# Tuning a minibinder against a heme oxygenase

The target was the biliverdin-producing heme oxygenase from Mesorhizobium.

Target sequence: MDEKIGSFDSARSYGRYLSGLYSFRHPIEEALEKVEWPKTLGAWRPTCVSGAIRADLGALGLKLAAGLKRHGGFGTSSSLFGCLYVLEGSGFGARILLKRAHALGLTESFGASHLAAQASSGGWGVFVSALEGATDLNIEVAATAAIETFAAAEAAFAEL

Starting binder: MRRRERRQRRRRRRRLLRGFRGGRSVLRLIAREWMREFEEQEEELDSDEDIFRFEKRIFARYVEEFSEDEDDDEDDEEEE

Computed backbone of the complex, before any changes:
Amino acid sequence: MDEKIGSFDSARSYGRYLSGLYSFRHPIEEALEKVEWPKTLGAWRPTCVSGAIRADLGALGLKLAAGLKRHGGFGTSSSLFGCLYVLEGSGFGARILLKRAHALGLTESFGASHLAAQASSGGWGVFVSALEGATDLNIEVAATAAIETFAAAEAAFAEL
Amino acid sequence: MRRRERRQRRRRRRRLLRGFRGGRSVLRLIAREWMREFEEQEEELDSDEDIFRFEKRIFARYVEEFSEDEDDDEDDEEEE
Repeated sequence: MDEKIGSFDSARSYGRYLSGLYSFRHPIEEALEKVEWPKTLGAWRPTCVSGAIRADLGALGLKLAAGLKRHGGFGTSSSLFGCLYVLEGSGFGARILLKRAHALGLTESFGASHLAAQASSGGWGVFVSALEGATDLNIEVAATAAIETFAAAEAAFAEL
Repeated sequence: MRRRERRQRRRRRRRLLRGFRGGRSVLRLIAREWMREFEEQEEELDSDEDIFRFEKRIFARYVEEFSEDEDDDEDDEEEE
């Protein structure tokens, strides 16, 4: 049963959402800090939010997950692009989710700063356009990385 | 979920096939379809998990469709 996890129906379910999101995002974003960025992406960089999630957890008095398994890194730029699809594509919902967080009394400065950061980012079109220059991208490798990234999200949210 | 339509994707005769026009087109197309599909259904999505599951479904659908023209592997009804 794929039940809704991360529902914004209550402060408790929101806290579980934050914890899951941190567990998902933090290892990947640490790996992104070490990336040698391919020229095809130019100056574009993903919106990393694990710092904001940490602050949001702190605002709600919630503990930060410890002992998260490190991400193994990106073997090729194709793996990187697949992961970036998932991370940046998932940010499309930030404006919707921010409205839901507001209904719980959360704001950009209290409990929902990560959503505000995602909602104010505007790099998707740049990322998509940059993919035209990735002429040697291996779709099977990118798809495998994206599938693994989706699975990491499912695992992180299921452990709550 | 209609996996049967995917048989034509393995038809391997399309364009595809080979060196096909460019792998960049596949990912670029997937990214544009992602945005379009999201915009059509965003009001039905009410949690982060819903959004991830929707993105996963869209990604898998279009990767399967577009990669089929490039890939001529077994067609054992996978995914179904």

All structures and effects described here were computed by comparing predicted interfaces, and none was measured.

## Step 1: S47T+S67R

The binder's loop residue S47 only grazed the target's K4–S7 stretch and L97, while S67, in helix 3, had no lasting contact. Predicted affinity increased sharply, and this variant became the current lead.

T47 rested against target G6, and R67 formed a salt bridge with target E140. Binder I51 gained target S90, although F38 and E49 lost contacts. The extra methyl group and the charge pair may have secured opposite ends of helix 3, but their contributions could not be separated.

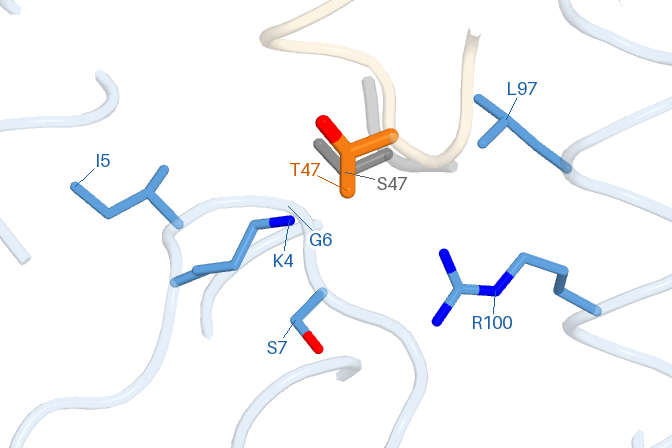
S47T beside target K4–S7, L97 and R100, with the old side chain gray, the new one orange and target residues blue. Here and below, any dashes link polar atoms that lie close in one sampled model; only those that persist from model to model count as bonds in the text.

## Step 2: F52V+F59Y

In helix 3, F52 lay against target F24, V86, S90, F150, A153 and F157, and F59 against Y85, A143, A146 and F150. Predicted affinity decreased steeply, and the pair was dropped.

No reliable binding arrangement emerged. Valine would probably underfill the first pocket, while tyrosine would bring a hydroxyl into the largely nonpolar second one. Either could have been responsible.

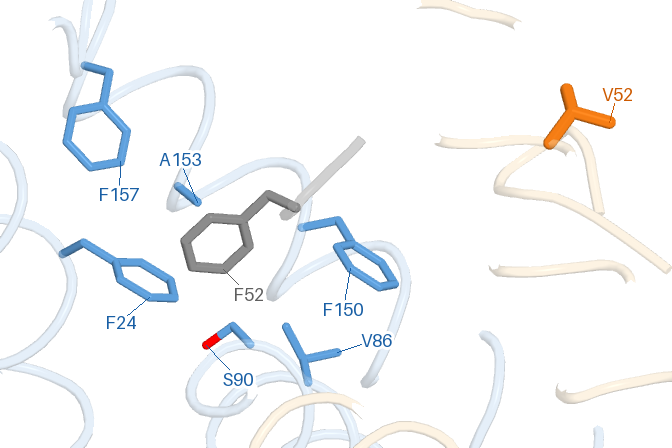
F52V laid onto the earlier pose, among target F24, F150, A153 and F157.

## Step 3: F66Y

F66, late in helix 3, leaned on target I139. Adding a hydroxyl increased predicted affinity, and the substitution joined the current lead.

Y66 kept the same partner. Elsewhere, binder F38 regained target I96 and I51 lost S90. Tyrosine may suit a partly exposed site, but the contacts did not explain the gain.

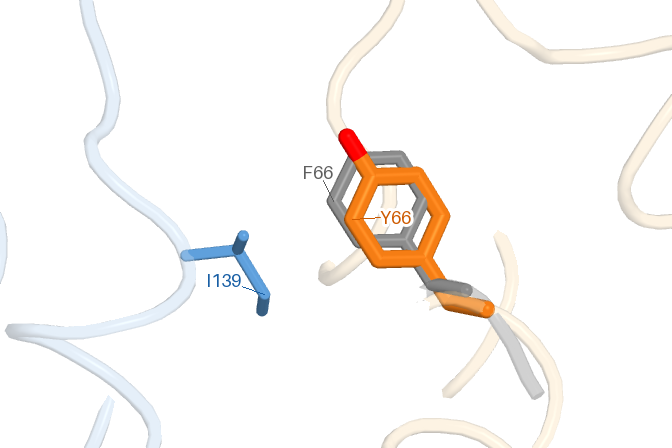
F66Y next to target I139.

## Step 4: G23N+E49Q

Loop residue G23 had no steady partner, and E49 in helix 3 just brushed target I5. Predicted affinity was essentially unchanged, so neither substitution was kept.

N23 skimmed target T135, Q49 met F157, and binder D46 and D50 both paired with target K4. Binder F38 and T47 lost contacts, so gains and losses may have cancelled.

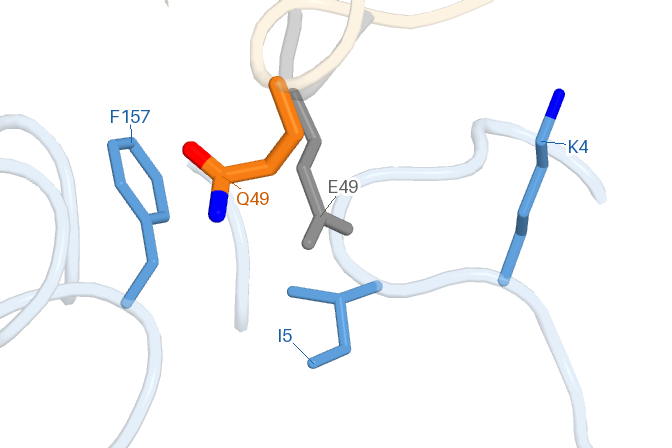
E49Q near target K4, I5 and F157.

## Step 5: R28A+E55S

R28 in helix 2 lay along target V128, L131 and E132, forming a salt bridge with the last. E55 in helix 3 touched Y85, V86, G89 and F150 and hydrogen-bonded to the target's S90 backbone. Predicted affinity decreased, and the current lead stayed.

A28 retained L131 and E132 but lost the salt bridge. S55 kept F150 and made a backbone hydrogen bond with Y85, but no longer reached V86, G89 or S90. Binder A31 and W34 also lost hydrogen bonds. Lost reach was a plausible cause, though neither position could be singled out.

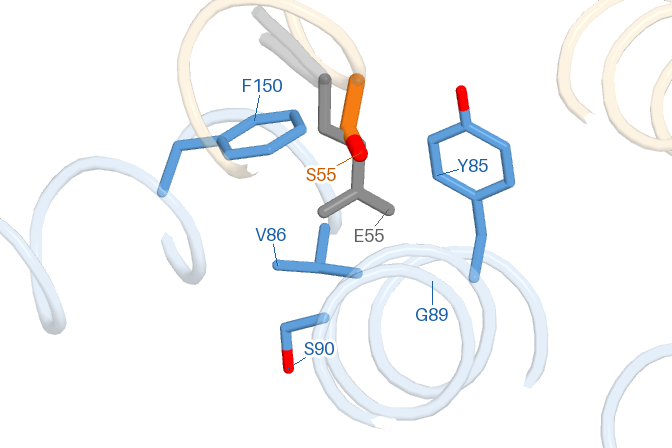
E55S with target Y85, V86, G89, S90 and F150.

## Step 6: F59I+R67F

The binder's F59 covered target Y85, A143, A146 and F150, and R67 paired with E140. Together, the substitutions brought a large decrease in predicted affinity and were discarded.

The model could not place this binder with confidence. Phenylalanine cannot form the salt bridge, and branched isoleucine may copy a flat ring poorly. Both replacements of F59 had now accompanied steep losses, suggesting a need for phenylalanine, though neither was tested alone.

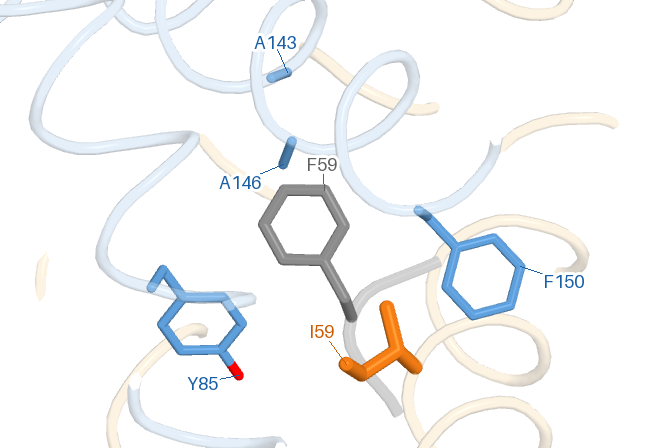
F59I among target Y85, A143, A146 and F150.

## Step 7: F38V+E42I

On helix 2, F38 sat against target F92, G93 and I96, with E42 only just reaching I96. Predicted affinity decreased heavily, leaving the current lead in place.

No dependable complex was predicted. Glycine has no side chain, so target G93 leaves room that a ring can probably fill better than valine. Two β-branched residues might also have weakened the helix.

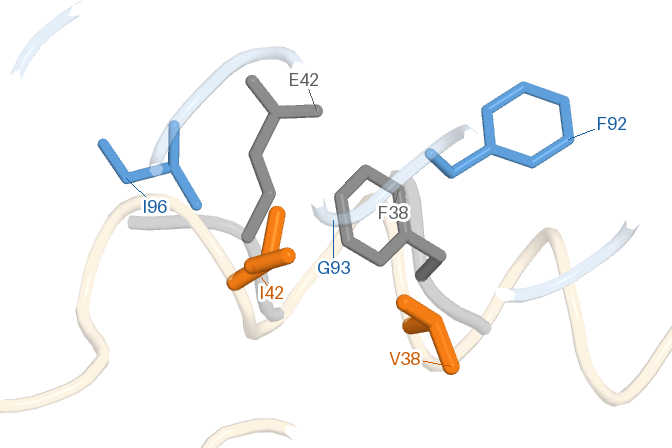
F38V and E42I facing target F92, G93 and I96.

## Step 8: A31H+M35R+F38V+E55H

Three of these sites lined helix 2: A31 touched target Y85 and W124, with a backbone hydrogen bond to the latter, M35 touched F92 and W124, and F38 touched F92, G93 and I96. In helix 3, E55 spanned target Y85, V86, G89, S90 and F150. The result was a large decrease in predicted affinity, and all four substitutions were rejected.

The binder's position became uncertain. Crowding at 31, a charge against aromatic rings at 35, lost bulk at 38 and a changed shape at 55 were all possible causes.

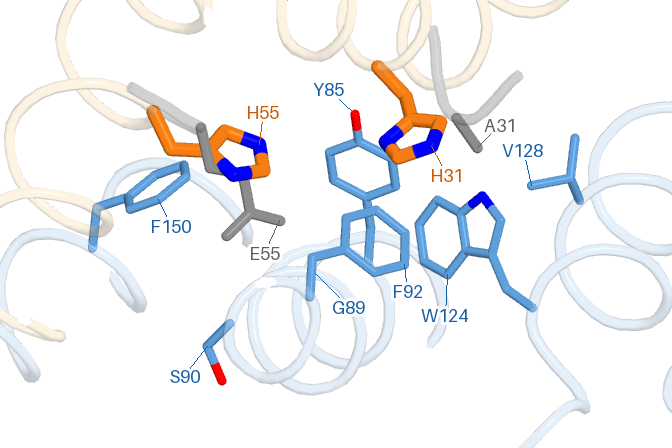
E55H and A31H near target Y85, G89, S90, W124 and F150.

## Step 9: R32Q+E65L

R32 in helix 2 made only glancing contact with target V128, and E65 in helix 3 had no steady partner. Predicted affinity increased, and both substitutions entered the current lead.

Neither new side chain engaged the target any further. However, binder L27 gained target I139, I51 gained L97 and E55 gained S90, while A31 lost its hydrogen bond. Removing two charges may have changed how the helices settled, an indirect effect at most.

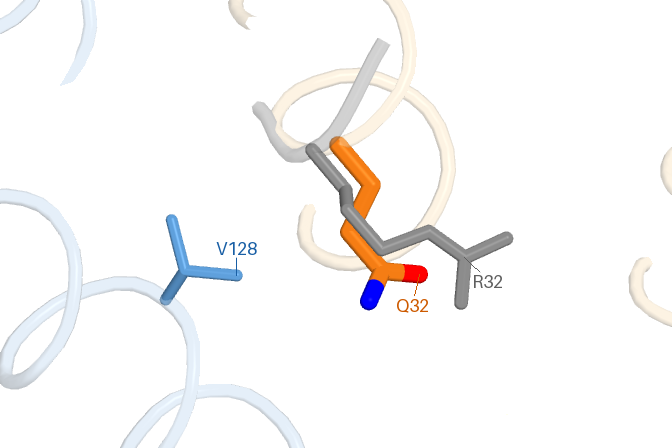
R32Q beside target V128.

## Step 10: D48P

D48, at the start of helix 3, touched target Y17 and L97. With proline there, predicted affinity held level, and the change was not adopted.

P48 kept both partners and added target G6 and F8, while binder W34 lost target F92. Proline is often comfortable in a helix's first turn, but its wider footprint brought no net benefit.

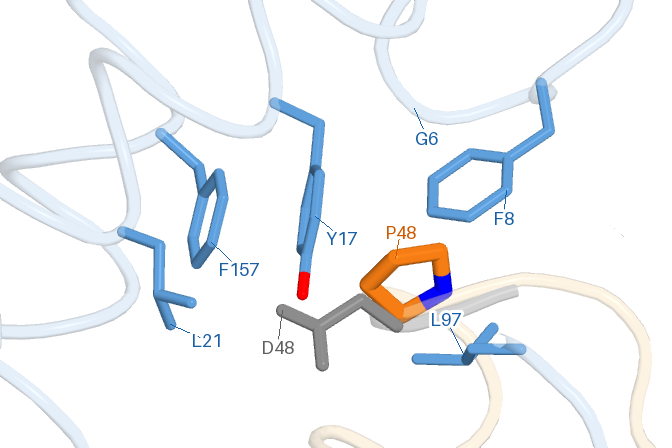
D48P among target G6, F8, Y17 and L97.

## Step 11: D50E

D50 in helix 3 was in faint contact with target K4. Lengthening it left predicted affinity about the same, so the current lead kept aspartate.

E50 formed a salt bridge with K4. An exposed charge pair near a chain end may offer little over contact with water.

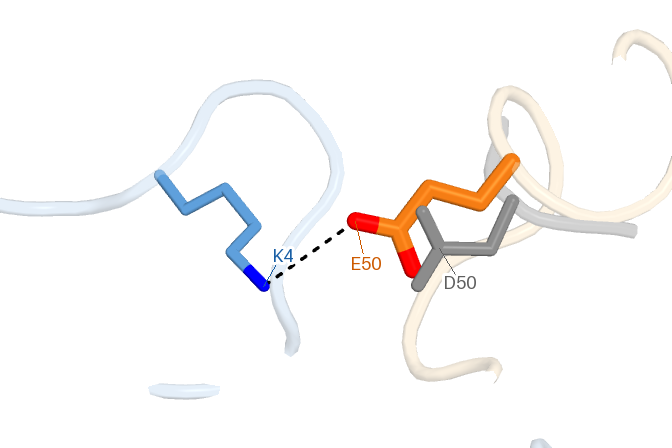
D50E next to target K4.

## Step 12: D48P+Y62M

The binder's D48 again started against target Y17 and L97, whereas Y62 in helix 3 had no lasting target contact. This combination decreased predicted affinity and was set aside.

P48 made the same contacts as in step 10, and M62 made no steady ones. Binder L27, F38 and E55 lost target I139, I96 and S90, respectively. Because D48P alone had been neutral, the loss pointed to Y62M, at least in this pairing. Perhaps the tyrosine braced the binder's own helices.

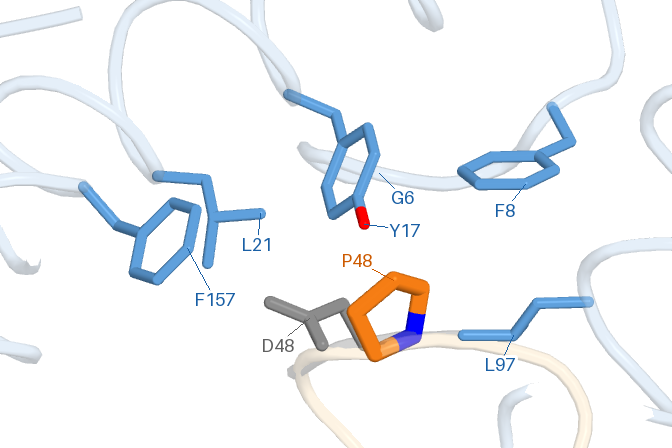
D48P with target G6, F8, Y17 and L97 around it.

## Step 13: L27F+E42Q

In helix 2, L27 nestled among target F81, Y85, L131, L137 and I139, while E42 grazed I96. Predicted affinity decreased, and the current lead was retained.

F27 kept those partners and added target A142, and Q42 still only grazed I96. Binder I30 lost target Y85, and E55 lost S90. The larger ring may have nudged its neighbours away, although it was not tested separately.

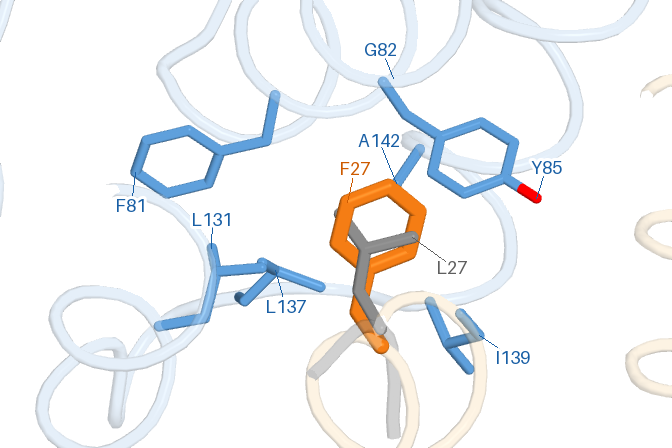
L27F among target F81, Y85, L131, L137, I139 and A142.

## Step 14: L45R

L45, in the loop between helices 2 and 3, hardly reached target I96. Arginine there sharply decreased predicted affinity and was not kept.

No trustworthy pose was found, and the slight original contact could not explain such a loss. Leucine may have supported the binder's turn, a job that would suit a charged side chain poorly.

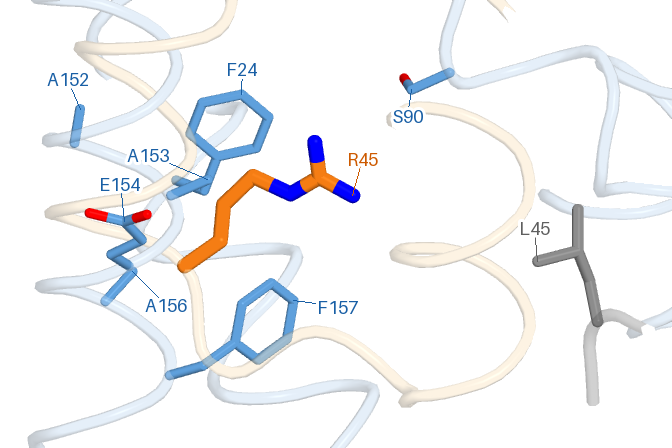
L45R laid onto the earlier pose, with target F24, S90, A153, E154 and F157.

## Step 15: M35G

M35 in helix 2 lay against target F92 and W124. Without its side chain, predicted affinity decreased drastically, so methionine stayed.

The variant had no well-defined placement. Glycine both removes nonpolar surface and destabilizes helices, and either effect could have mattered. The arginine in step 8 would also have been a poor nonpolar partner for these rings.

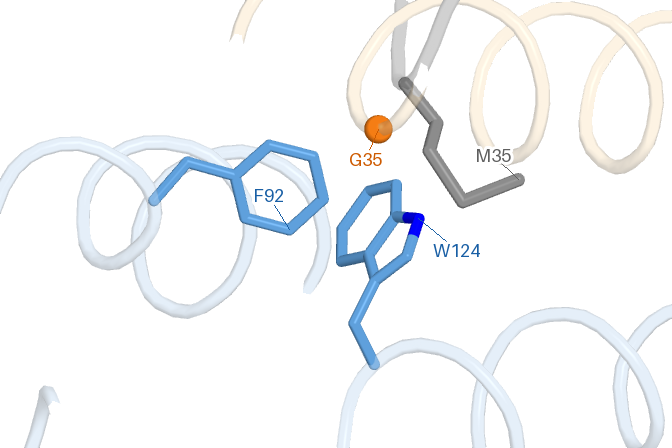
M35G laid onto the earlier pose, beside target F92 and W124.

## Step 16: R28A+E42Q+D48P+V63M

On helix 2, R28 touched target V128, L131 and E132, with a hydrogen bond to the V128 backbone and a salt bridge to E132, and E42 brushed I96. On helix 3, D48 met target Y17 and L97, and V63 met A143. Predicted affinity increased, making this variant the current lead.

M63 extended to target I139 while keeping A143, P48 added G6 and F8, and Q42 changed little. A28 gave up V128 and the salt bridge, but binder Q32 now touched V128 and hydrogen-bonded to E132, apparently compensating. Binder L27, W34 and E55 each lost a contact.

Methionine's reach across a nonpolar patch may have helped, but no substitution could be credited alone. The result did show that R28 was dispensable here, making E55S the likelier culprit in step 5.

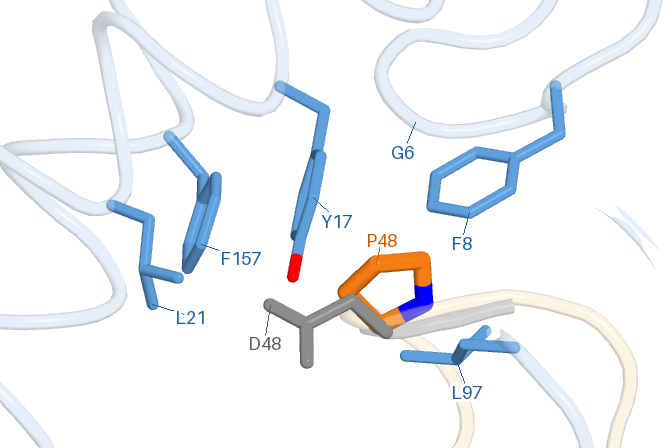
D48P against target G6, F8, Y17 and L97.

## Step 17: W34F+D46E

W34 in helix 2 touched target G89, F92 and W124 and hydrogen-bonded to the G89 backbone. Loop residue D46 made a backbone hydrogen bond with target R100. Predicted affinity barely moved, and neither substitution was carried forward.

F34 preserved the packing without the hydrogen bond, E46 kept the link to R100, and binder L27 regained target L137. The aromatic surface at 34 seemed to matter more than tryptophan's hydrogen bond.

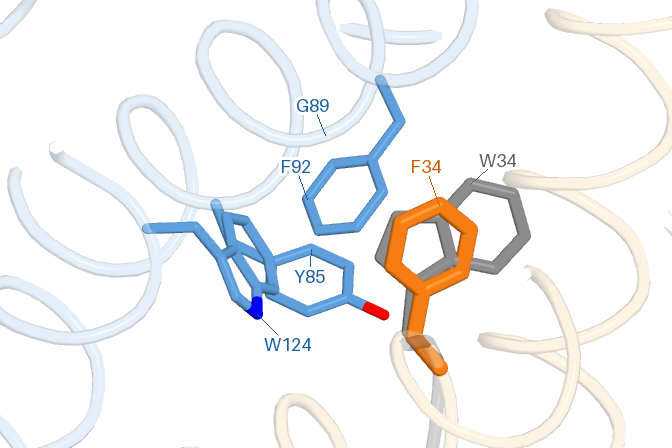
W34F near target Y85, G89, F92 and W124.

## Step 18: A31F+Q42L+T47E+K56N

In helix 2, A31 sat against target Y85 and W124, and Q42 skimmed I96. Loop residue T47 rested on target G6, while K56 in helix 3 lay along F150 and formed a salt bridge with E154. There was a large decrease in predicted affinity, and the set was dropped.

The model gave no convincing complex. Like histidine in step 8, phenylalanine may have been too big for position 31, but losing the K56 salt bridge or the fit at 47 could also have contributed.

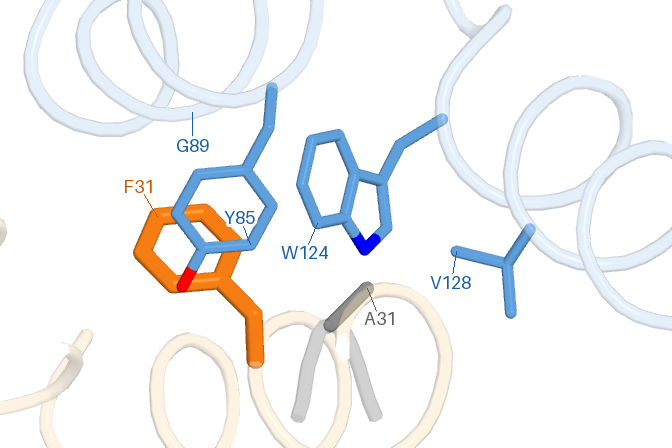
A31F laid onto the earlier pose, among target Y85, G89, W124 and V128.

## The final design

The best design was the one from step 16, carrying R28A+R32Q+E42Q+S47T+D48P+V63M+E65L+F66Y+S67R. Its interface was modelled with confidence, and its predicted affinity was far above that of the start.

Final binder: MRRRERRQRRRRRRRLLRGFRGGRSVLALIAQEWMREFEEQQEELDTPEDIFRFEKRIFARYMELYREDEDDDEDDEEEE

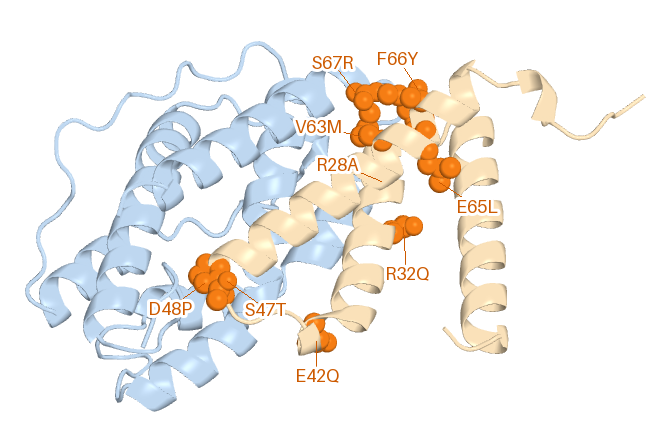
The final complex, with the target pale blue, the binder pale orange and side chains that differ from the start as orange spheres.

## What this target wants

The predictions favored two helices presenting a well-fitted, mostly nonpolar face. On binder helix 2, that meant leucine at 27 against target F81 and L131, a small residue at 31 against Y85 and W124, an aromatic at 34, methionine at 35 against F92, and phenylalanine at 38 over G93.

On helix 3, they favored phenylalanine at 52 against target F24 and F157 and at 59 against A143, A146 and F150, with glutamate at 55 reaching the S90 backbone. Methionine at 63 and tyrosine at 66 covered target I139. Binder K56 and R67 complemented target E154 and E140, whereas an added salt bridge to K4 made no appreciable difference.

The predictions argued against shrinking the nonpolar anchors, enlarging 27 or 31, or replacing L45 and Y62 merely because they made little target contact. Most of these preferences came from combined substitutions, and only the benefit of F66Y and the costs of L45R and M35G were seen in isolation.